Redesigning a nanobody against Bacillus subtilis YusD

The target is the SCP2 domain of YusD from Bacillus subtilis: NASTLLITFQGEAEALTVSINEQGEMKKVSPPQTSNLTFYGNQTEIIDLLHGDISLQHLIQSGSLKVKGSFRALLKLEAIL

The starting nanobody, numbered sequentially rather than by an antibody scheme, is: EVQLVESGGGLVQAGGSLRLFCAASGFTFDDYSAAWLRQAPGKRREWVATISSAGYAYYADSVKDRFTISRDNAKNTVSLQMNSLKPEDTAIYFCARDKEIIIGGTDSDYAYWGQGTQVTVSS

Co-folded model of the target and the binder:
Amino acid sequence: NASTLLITFQGEAEALTVSINEQGEMKKVSPPQTSNLTFYGNQTEIIDLLHGDISLQHLIQSGSLKVKGSFRALLKLEAIL
Amino acid sequence: EVQLVESGGGLVQAGGSLRLFCAASGFTFDDYSAAWLRQAPGKRREWVATISSAGYAYYADSVKDRFTISRDNAKNTVSLQMNSLKPEDTAIYFCARDKEIIIGGTDSDYAYWGQGTQVTVSS
């Protein structure tokens, strides 16, 4: 649980918050007041990311997805993926 | 009073290089991330590059492989080395800082801002 990350994916109309453990298992959770990381993008790109059709690194580097939050959490997420 | 001051802008020919600097006064920002954003005439302000407190750098596609963001914590400065400059790089360049890492952010995301420095790239 100390290694569990709370990540919010914020689209235009909807948001999805997940918890991710060290093994990469994701569970949908009720949105907390504050996530460790929030990703902002259009819903198509977020859906493609969640389906594994496009990488997180590609979306970040292209500028298609805004990222805000803890840098430590970002490093941990990238290591799990 | 805390201030961020950009410098190093100017007029340069296409294909040339410039190095921008962002200096802080009144406070030390070692634990902060920093970013450069730019605003061309008639266009929205766009994110250029971010550097984390630990020195990890992230770039917009339009500047990747041409621009390098770096930091010098001893001097409390962040710099942007701009190589292979194009007329499309003409803009006012702003530096910004925040405790969080912000990639692809906007003006409203950052706690501290500079006044900007003009870069003009002639063909």
């Amino acid at each position: 649980n100390a290694s569990t990350l709370l990540i919010t994916f914020q689209g235009e109309a909807e948001a999805l918050t997940v918890s991710i453990n060290e093994q990469g298992e994701m569970k949908k959770v009720s949105p907390p007041q504050t996530s460790n990381l929030t990703f902002y993008g259009n819903q198509t790109e977020i859906i493609d990311l969640l389906h594994g059709d496009i990488s997180l690194q590609h979306l970040i580097q292209s500028g298609s997805l805004k990222v805000k939050g803890s840098f430590r959490a970002l490093l941990k997420l990238e290591a799990i993926l | 009073e805390v201030q961020l001051v950009e410098s190093g802008g100017g007029l340069v020919q296409a294909g040339g290089s410039l190095r921008l600097f962002c200096a802080a006064s009144g406070f030390t920002f070692d634990d902060y991330s920093a970013a450069w954003l730019r605003q061309a005439p008639g266009k929205r302000r766009e994110w250029v590059a971010t550097i984390s407190s630990a020195g990890y750098a992230y770039y917009a596609d339009s500047v990747k492989d041409r621009f390098t963001i770096s930091r010098d914590n001893a001097k409390n400065t962040v710099s942007l080395q701009m190589n292979s400059l194009k007329p499309e790089d003409t803009a006012i360049y702003f530096c910004a800082r925040d405790k969080e890492i912000i990639i692809g952010g906007t003006d409203s995301d950052y706690a501290y801002w500079g006044q900007g420095t003009q870069v003009t790239v002639s063909s």

All structures and outcomes here are computed predictions, not laboratory measurements.

What does Y56R+I102V do to the starting binder? It is predicted to improve binding slightly, and becomes the current lead. In CDR2, R56 lies against target F71 and L75 as the tyrosine did, and its positive tip adds a salt bridge to target E78. In CDR3, the smaller V102 still touches target K68.

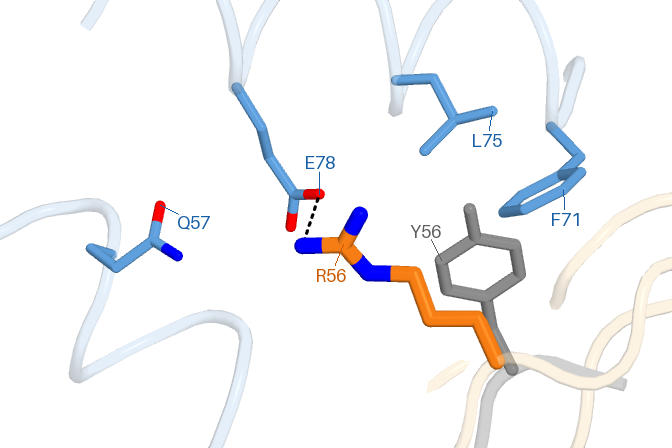
Y56R near target Q57, F71, L75 and E78, with the old side chain gray, the new one orange and target residues blue. Each close-up shows one of several predicted models, with close polar atoms joined by dashes; the description keeps to bonds found in a majority of the models.

What if V102I restores the isoleucine? Predicted binding is about the same, so the current lead stays. Both branched side chains rest on target K68, which suggests that the earlier small gain owes more to R56.

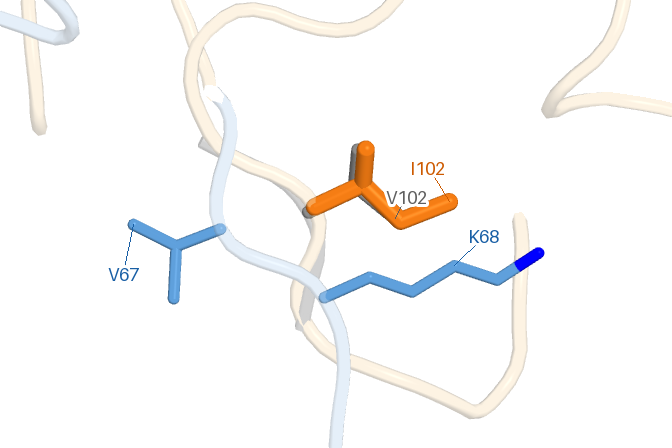
V102I beside target V67 and K68.

How does E100Q+V102M fare in CDR3? This mutant is predicted to impair binding greatly. Q100 still meets target K68 and G69, and M102 meets K68, but binder W47 and A54 lose contacts. Removing a negative charge near a lysine may be costly, as may a more flexible side chain at 102, but neither replacement is isolated.

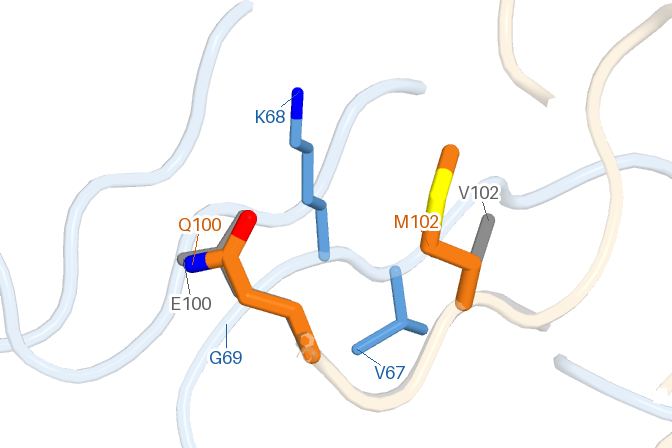
E100Q+V102M beside target V67, K68 and G69.

What comes of R56Y+G104N? Modelled binding hardly changes. Y56 gives up the salt bridge to target E78, while N104 in CDR3 forms hydrogen bonds to the backbone of target I60 and L65, where glycine made little contact. A small loss and a gain may be cancelling.

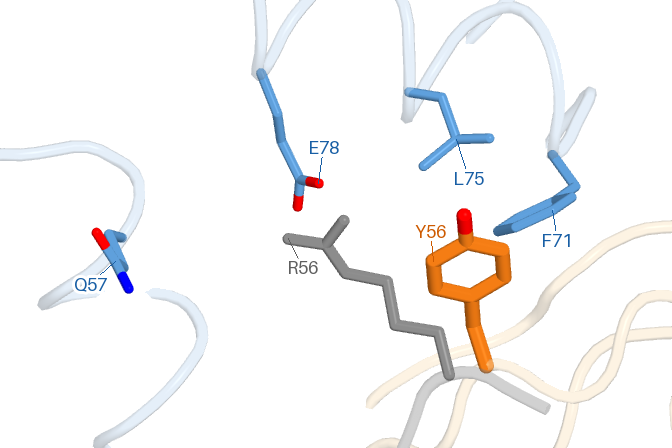
R56Y near target Q57, F71, L75 and E78.

And A54E+G104N? This too leaves predicted binding about level. E54 keeps alanine's contact with target F71 and pairs with target R72, and N104 makes the same hydrogen bonds. Binder W47 and I101 lose some packing, which may offset the additions.

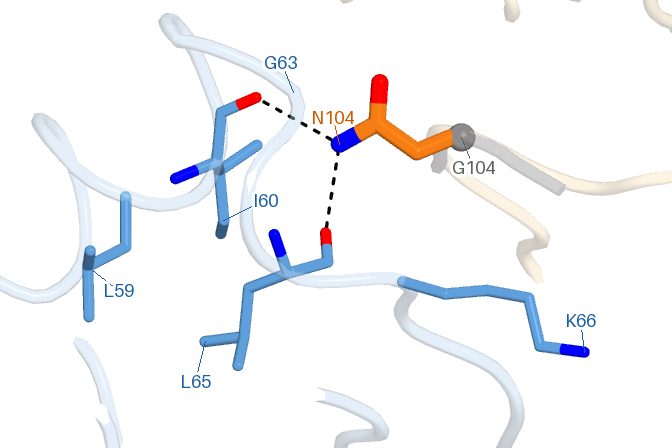
G104N among target L59, I60, G63, L65 and K66.

What happens with R56I+Y59T in CDR2? The pair is predicted to impair binding. The shorter I56 keeps target F71 but reaches neither L75 nor E78, and binder position 59 only grazes the target with either side chain. Binder E100 and D109 each lose a contact with target K68, so the cost may be spread across the interface.

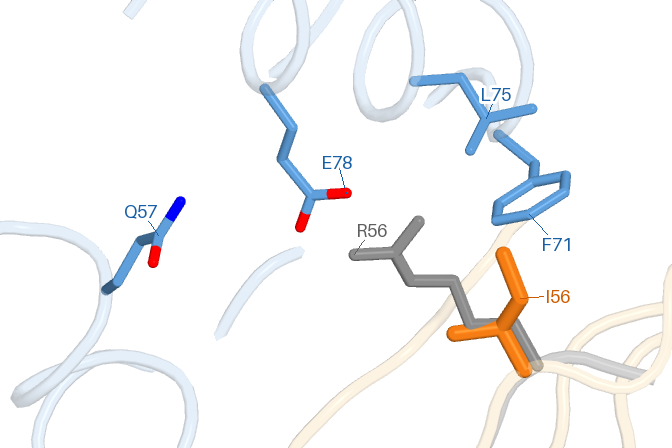
R56I near target Q57, F71, L75 and E78.

Do two aromatic replacements, R56F+E100Y, make a difference? They have little effect on predicted binding. F56 covers target F71 and L75 without the salt bridge, and Y100 sits on target K68 and G69 as glutamate did. Binder D109 gains a salt bridge to target K68, perhaps making the charge at 100 dispensable here.

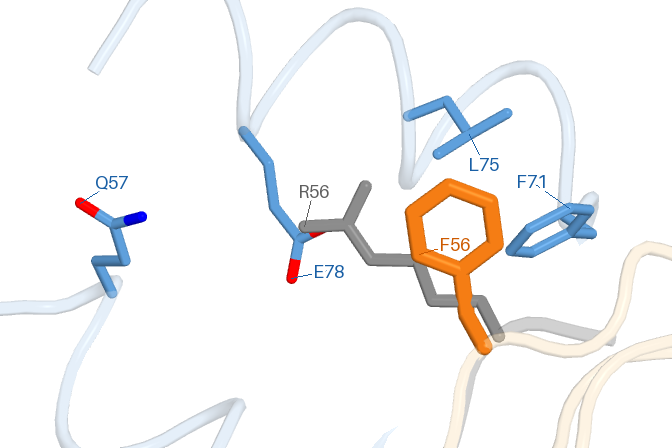
R56F near target Q57, F71, L75 and E78.

How about R56Y+S108D? It is predicted to impair binding severely. Y56 loses the pairing with target E78, and neither serine nor aspartate at 108 in CDR3 touches the target consistently. Because tyrosine at 56 is tolerated in other designs, suspicion falls on D108, but the contacts do not explain so large a drop.

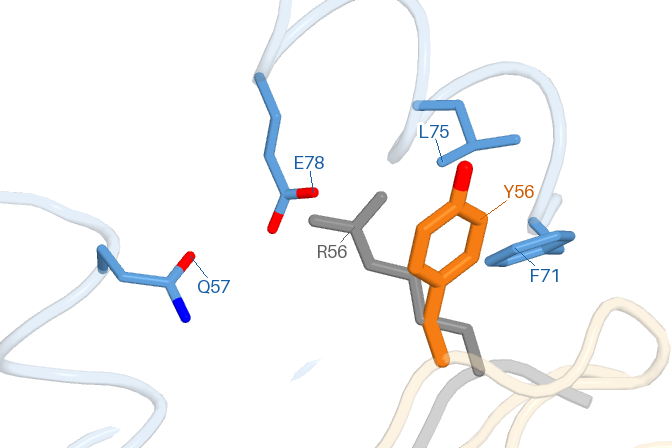
R56Y with target Q57, F71, L75 and E78.

What does V102I+G104N do? It is predicted to improve binding and becomes the current lead, now Y56R+G104N relative to the start. I102 stays on target K68, while the N104 amide bonds to the backbone of target I60 and L65, which glycine has no side chain to reach. Binder Y58 also gains target F71, and binder D109 pairs with target K68. Since V102I alone is neutral, N104 probably drives the gain, though its earlier pairings show that context matters.

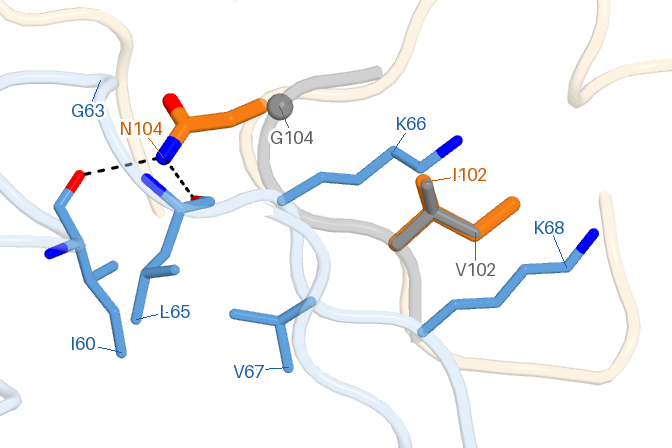
V102I+G104N with target I60, G63, L65, K66, V67 and K68.

What follows from lengthening an acidic CDR3 side chain with D109E? This single replacement is predicted to impair binding greatly. Aspartate forms salt bridges with both target K66 and K68, whereas glutamate here keeps only K66, leaving K68 to binder E100. The charge is unchanged, so the extra methylene probably fits poorly beside these lysines.

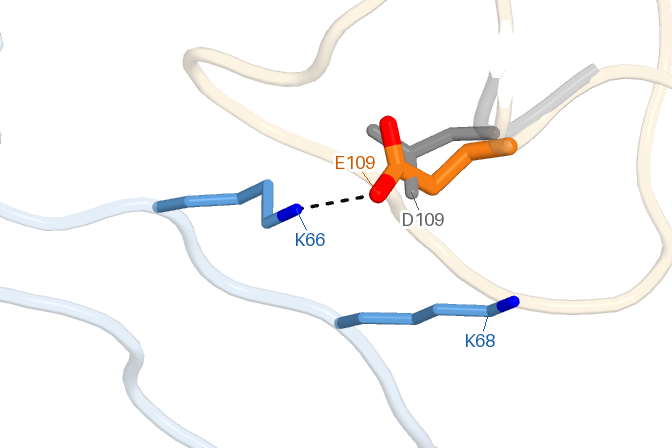
D109E beside target K66 and K68.

How does R56L compare with the current lead? The two are about equal in predicted binding. Leucine retains target F71 but lets go of L75 and E78, suggesting that arginine's salt bridge contributes little in this design.

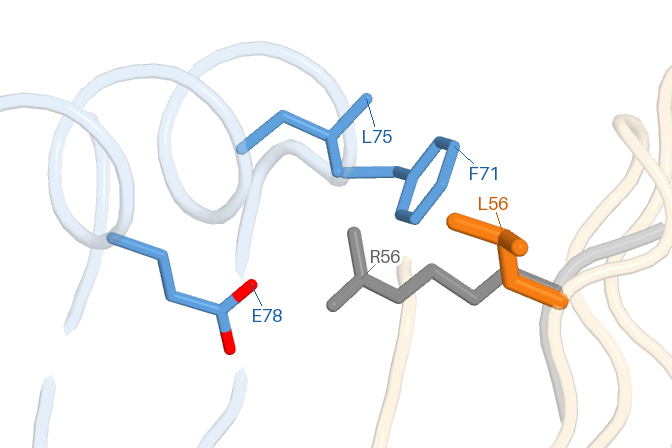
R56L near target F71, L75 and E78.

What about I101W+D109E? The mutant is predicted to impair binding severely. In the current lead, I101 touches target F71 and shares a backbone hydrogen bond with target G69, while D109 holds the two lysines. The new complex cannot be placed reliably, so its contacts are unknown. Tryptophan may be too bulky, but D109E is already damaging alone.

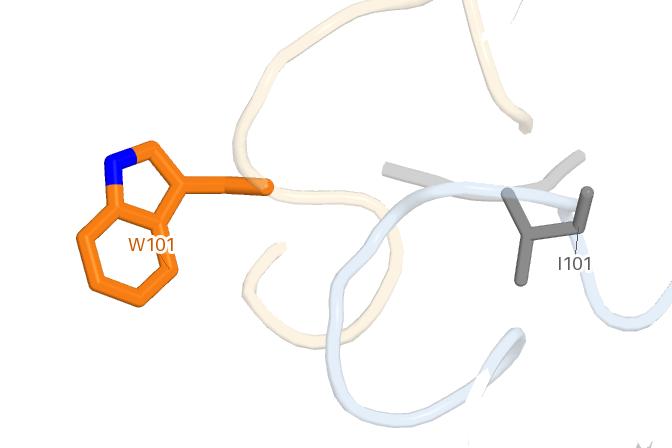
I101W with the old binder laid onto the new pose, and no target residue close enough to draw.

What does A54E do by itself? It is predicted to improve binding slightly and is carried into the current lead. Alanine now only brushes target F71, whereas the longer glutamate lies against the ring. No salt bridge to target R72 appears this time, so added packing is the likelier reason.

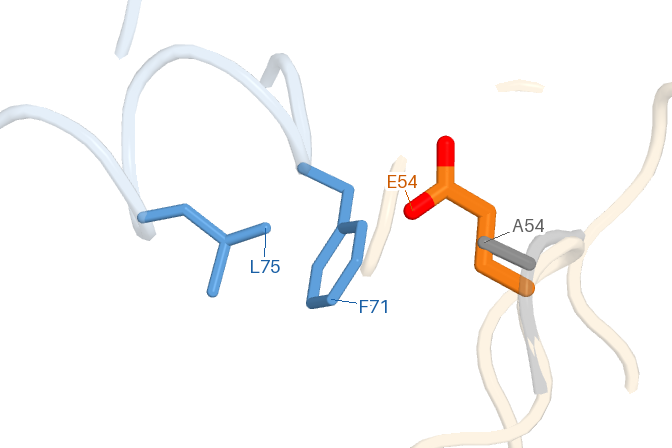
A54E near target F71 and L75.

Where does N104G+D109E leave the binder? It is predicted to impair binding by a wide margin. G104 forfeits the hydrogen bonds to target I60 and L65, and binder I103 loses its packing against target V67. E109 no longer packs against target K66 but forms salt bridges with both lysines, so those bridges alone seem insufficient.

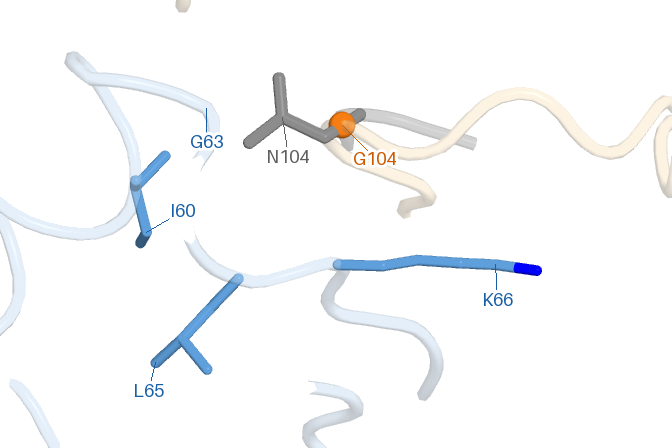
N104G among target I60, G63, L65 and K66.

What if R56N puts a small polar side chain in CDR2? Predicted binding holds steady, and the current lead is kept. Like leucine, asparagine touches target F71 but not L75 or E78, again suggesting a permissive position.

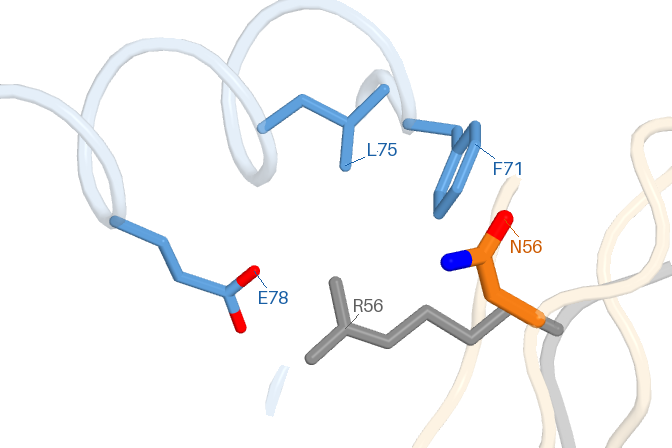
R56N near target F71, L75 and E78.

And R56N+G105D? Together they are predicted to impair binding greatly. G105 in CDR3 only skims target K66, and the mutant's placement is too uncertain to read contacts from. As R56N alone is neutral, G105D is the likely cause, perhaps because the loop needs glycine's small size or backbone freedom.

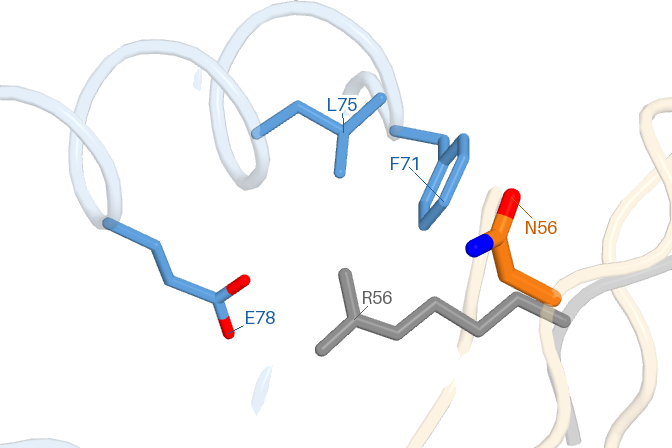
R56N with target F71, L75 and E78.

How does S52F+R56Y fare? There is no real shift in predicted binding, so the current lead stands. F52 touches target F71 as serine did, and Y56 keeps target F71 and L75 but not E78. Binder E54 and Y58 both lose target F71, so the new rings may simply trade one set of contacts for another.

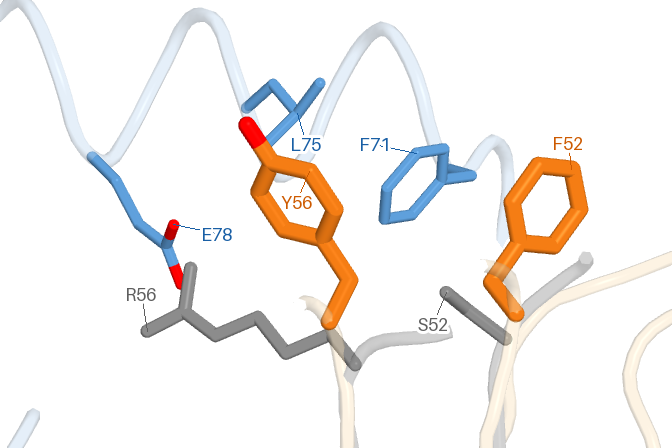
S52F+R56Y near target F71, L75 and E78.

The best design overall carries A54E+Y56R+G104N and is predicted to bind far better than the start: EVQLVESGGGLVQAGGSLRLFCAASGFTFDDYSAAWLRQAPGKRREWVATISSEGRAYYADSVKDRFTISRDNAKNTVSLQMNSLKPEDTAIYFCARDKEIIINGTDSDYAYWGQGTQVTVSS

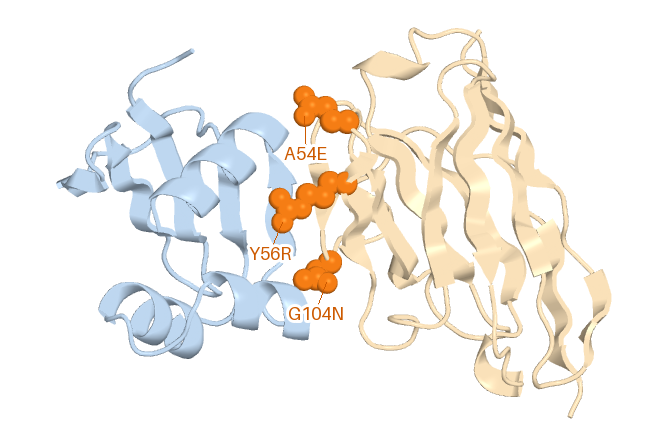
The final complex, with the target pale blue, the binder pale orange and side chains that differ from the start as orange spheres.

The predictions favor a binder whose CDR3 runs along the target's strand, with backbone hydrogen bonds from I101 to target G69 and from I103 to target V67. They favor asparagine at 104 to reach the backbone of target I60 and L65, isoleucine or valine at 102 against target K68, and aspartate at 109 for target K66 and K68. In CDR2, they favor surrounding target F71 with binder positions 52, 54, 56 and 58. Glutamate at 54 helps slightly, and arginine at 56 has at most a small edge over tyrosine, leucine or asparagine.

The clearest replacements to avoid are D109E and, by inference, G105D, so an acidic side chain near the target's lysines is not enough in itself. E100Q+V102M, R56I+Y59T, R56Y+S108D and I101W+D109E are also disfavored, though only as pairs.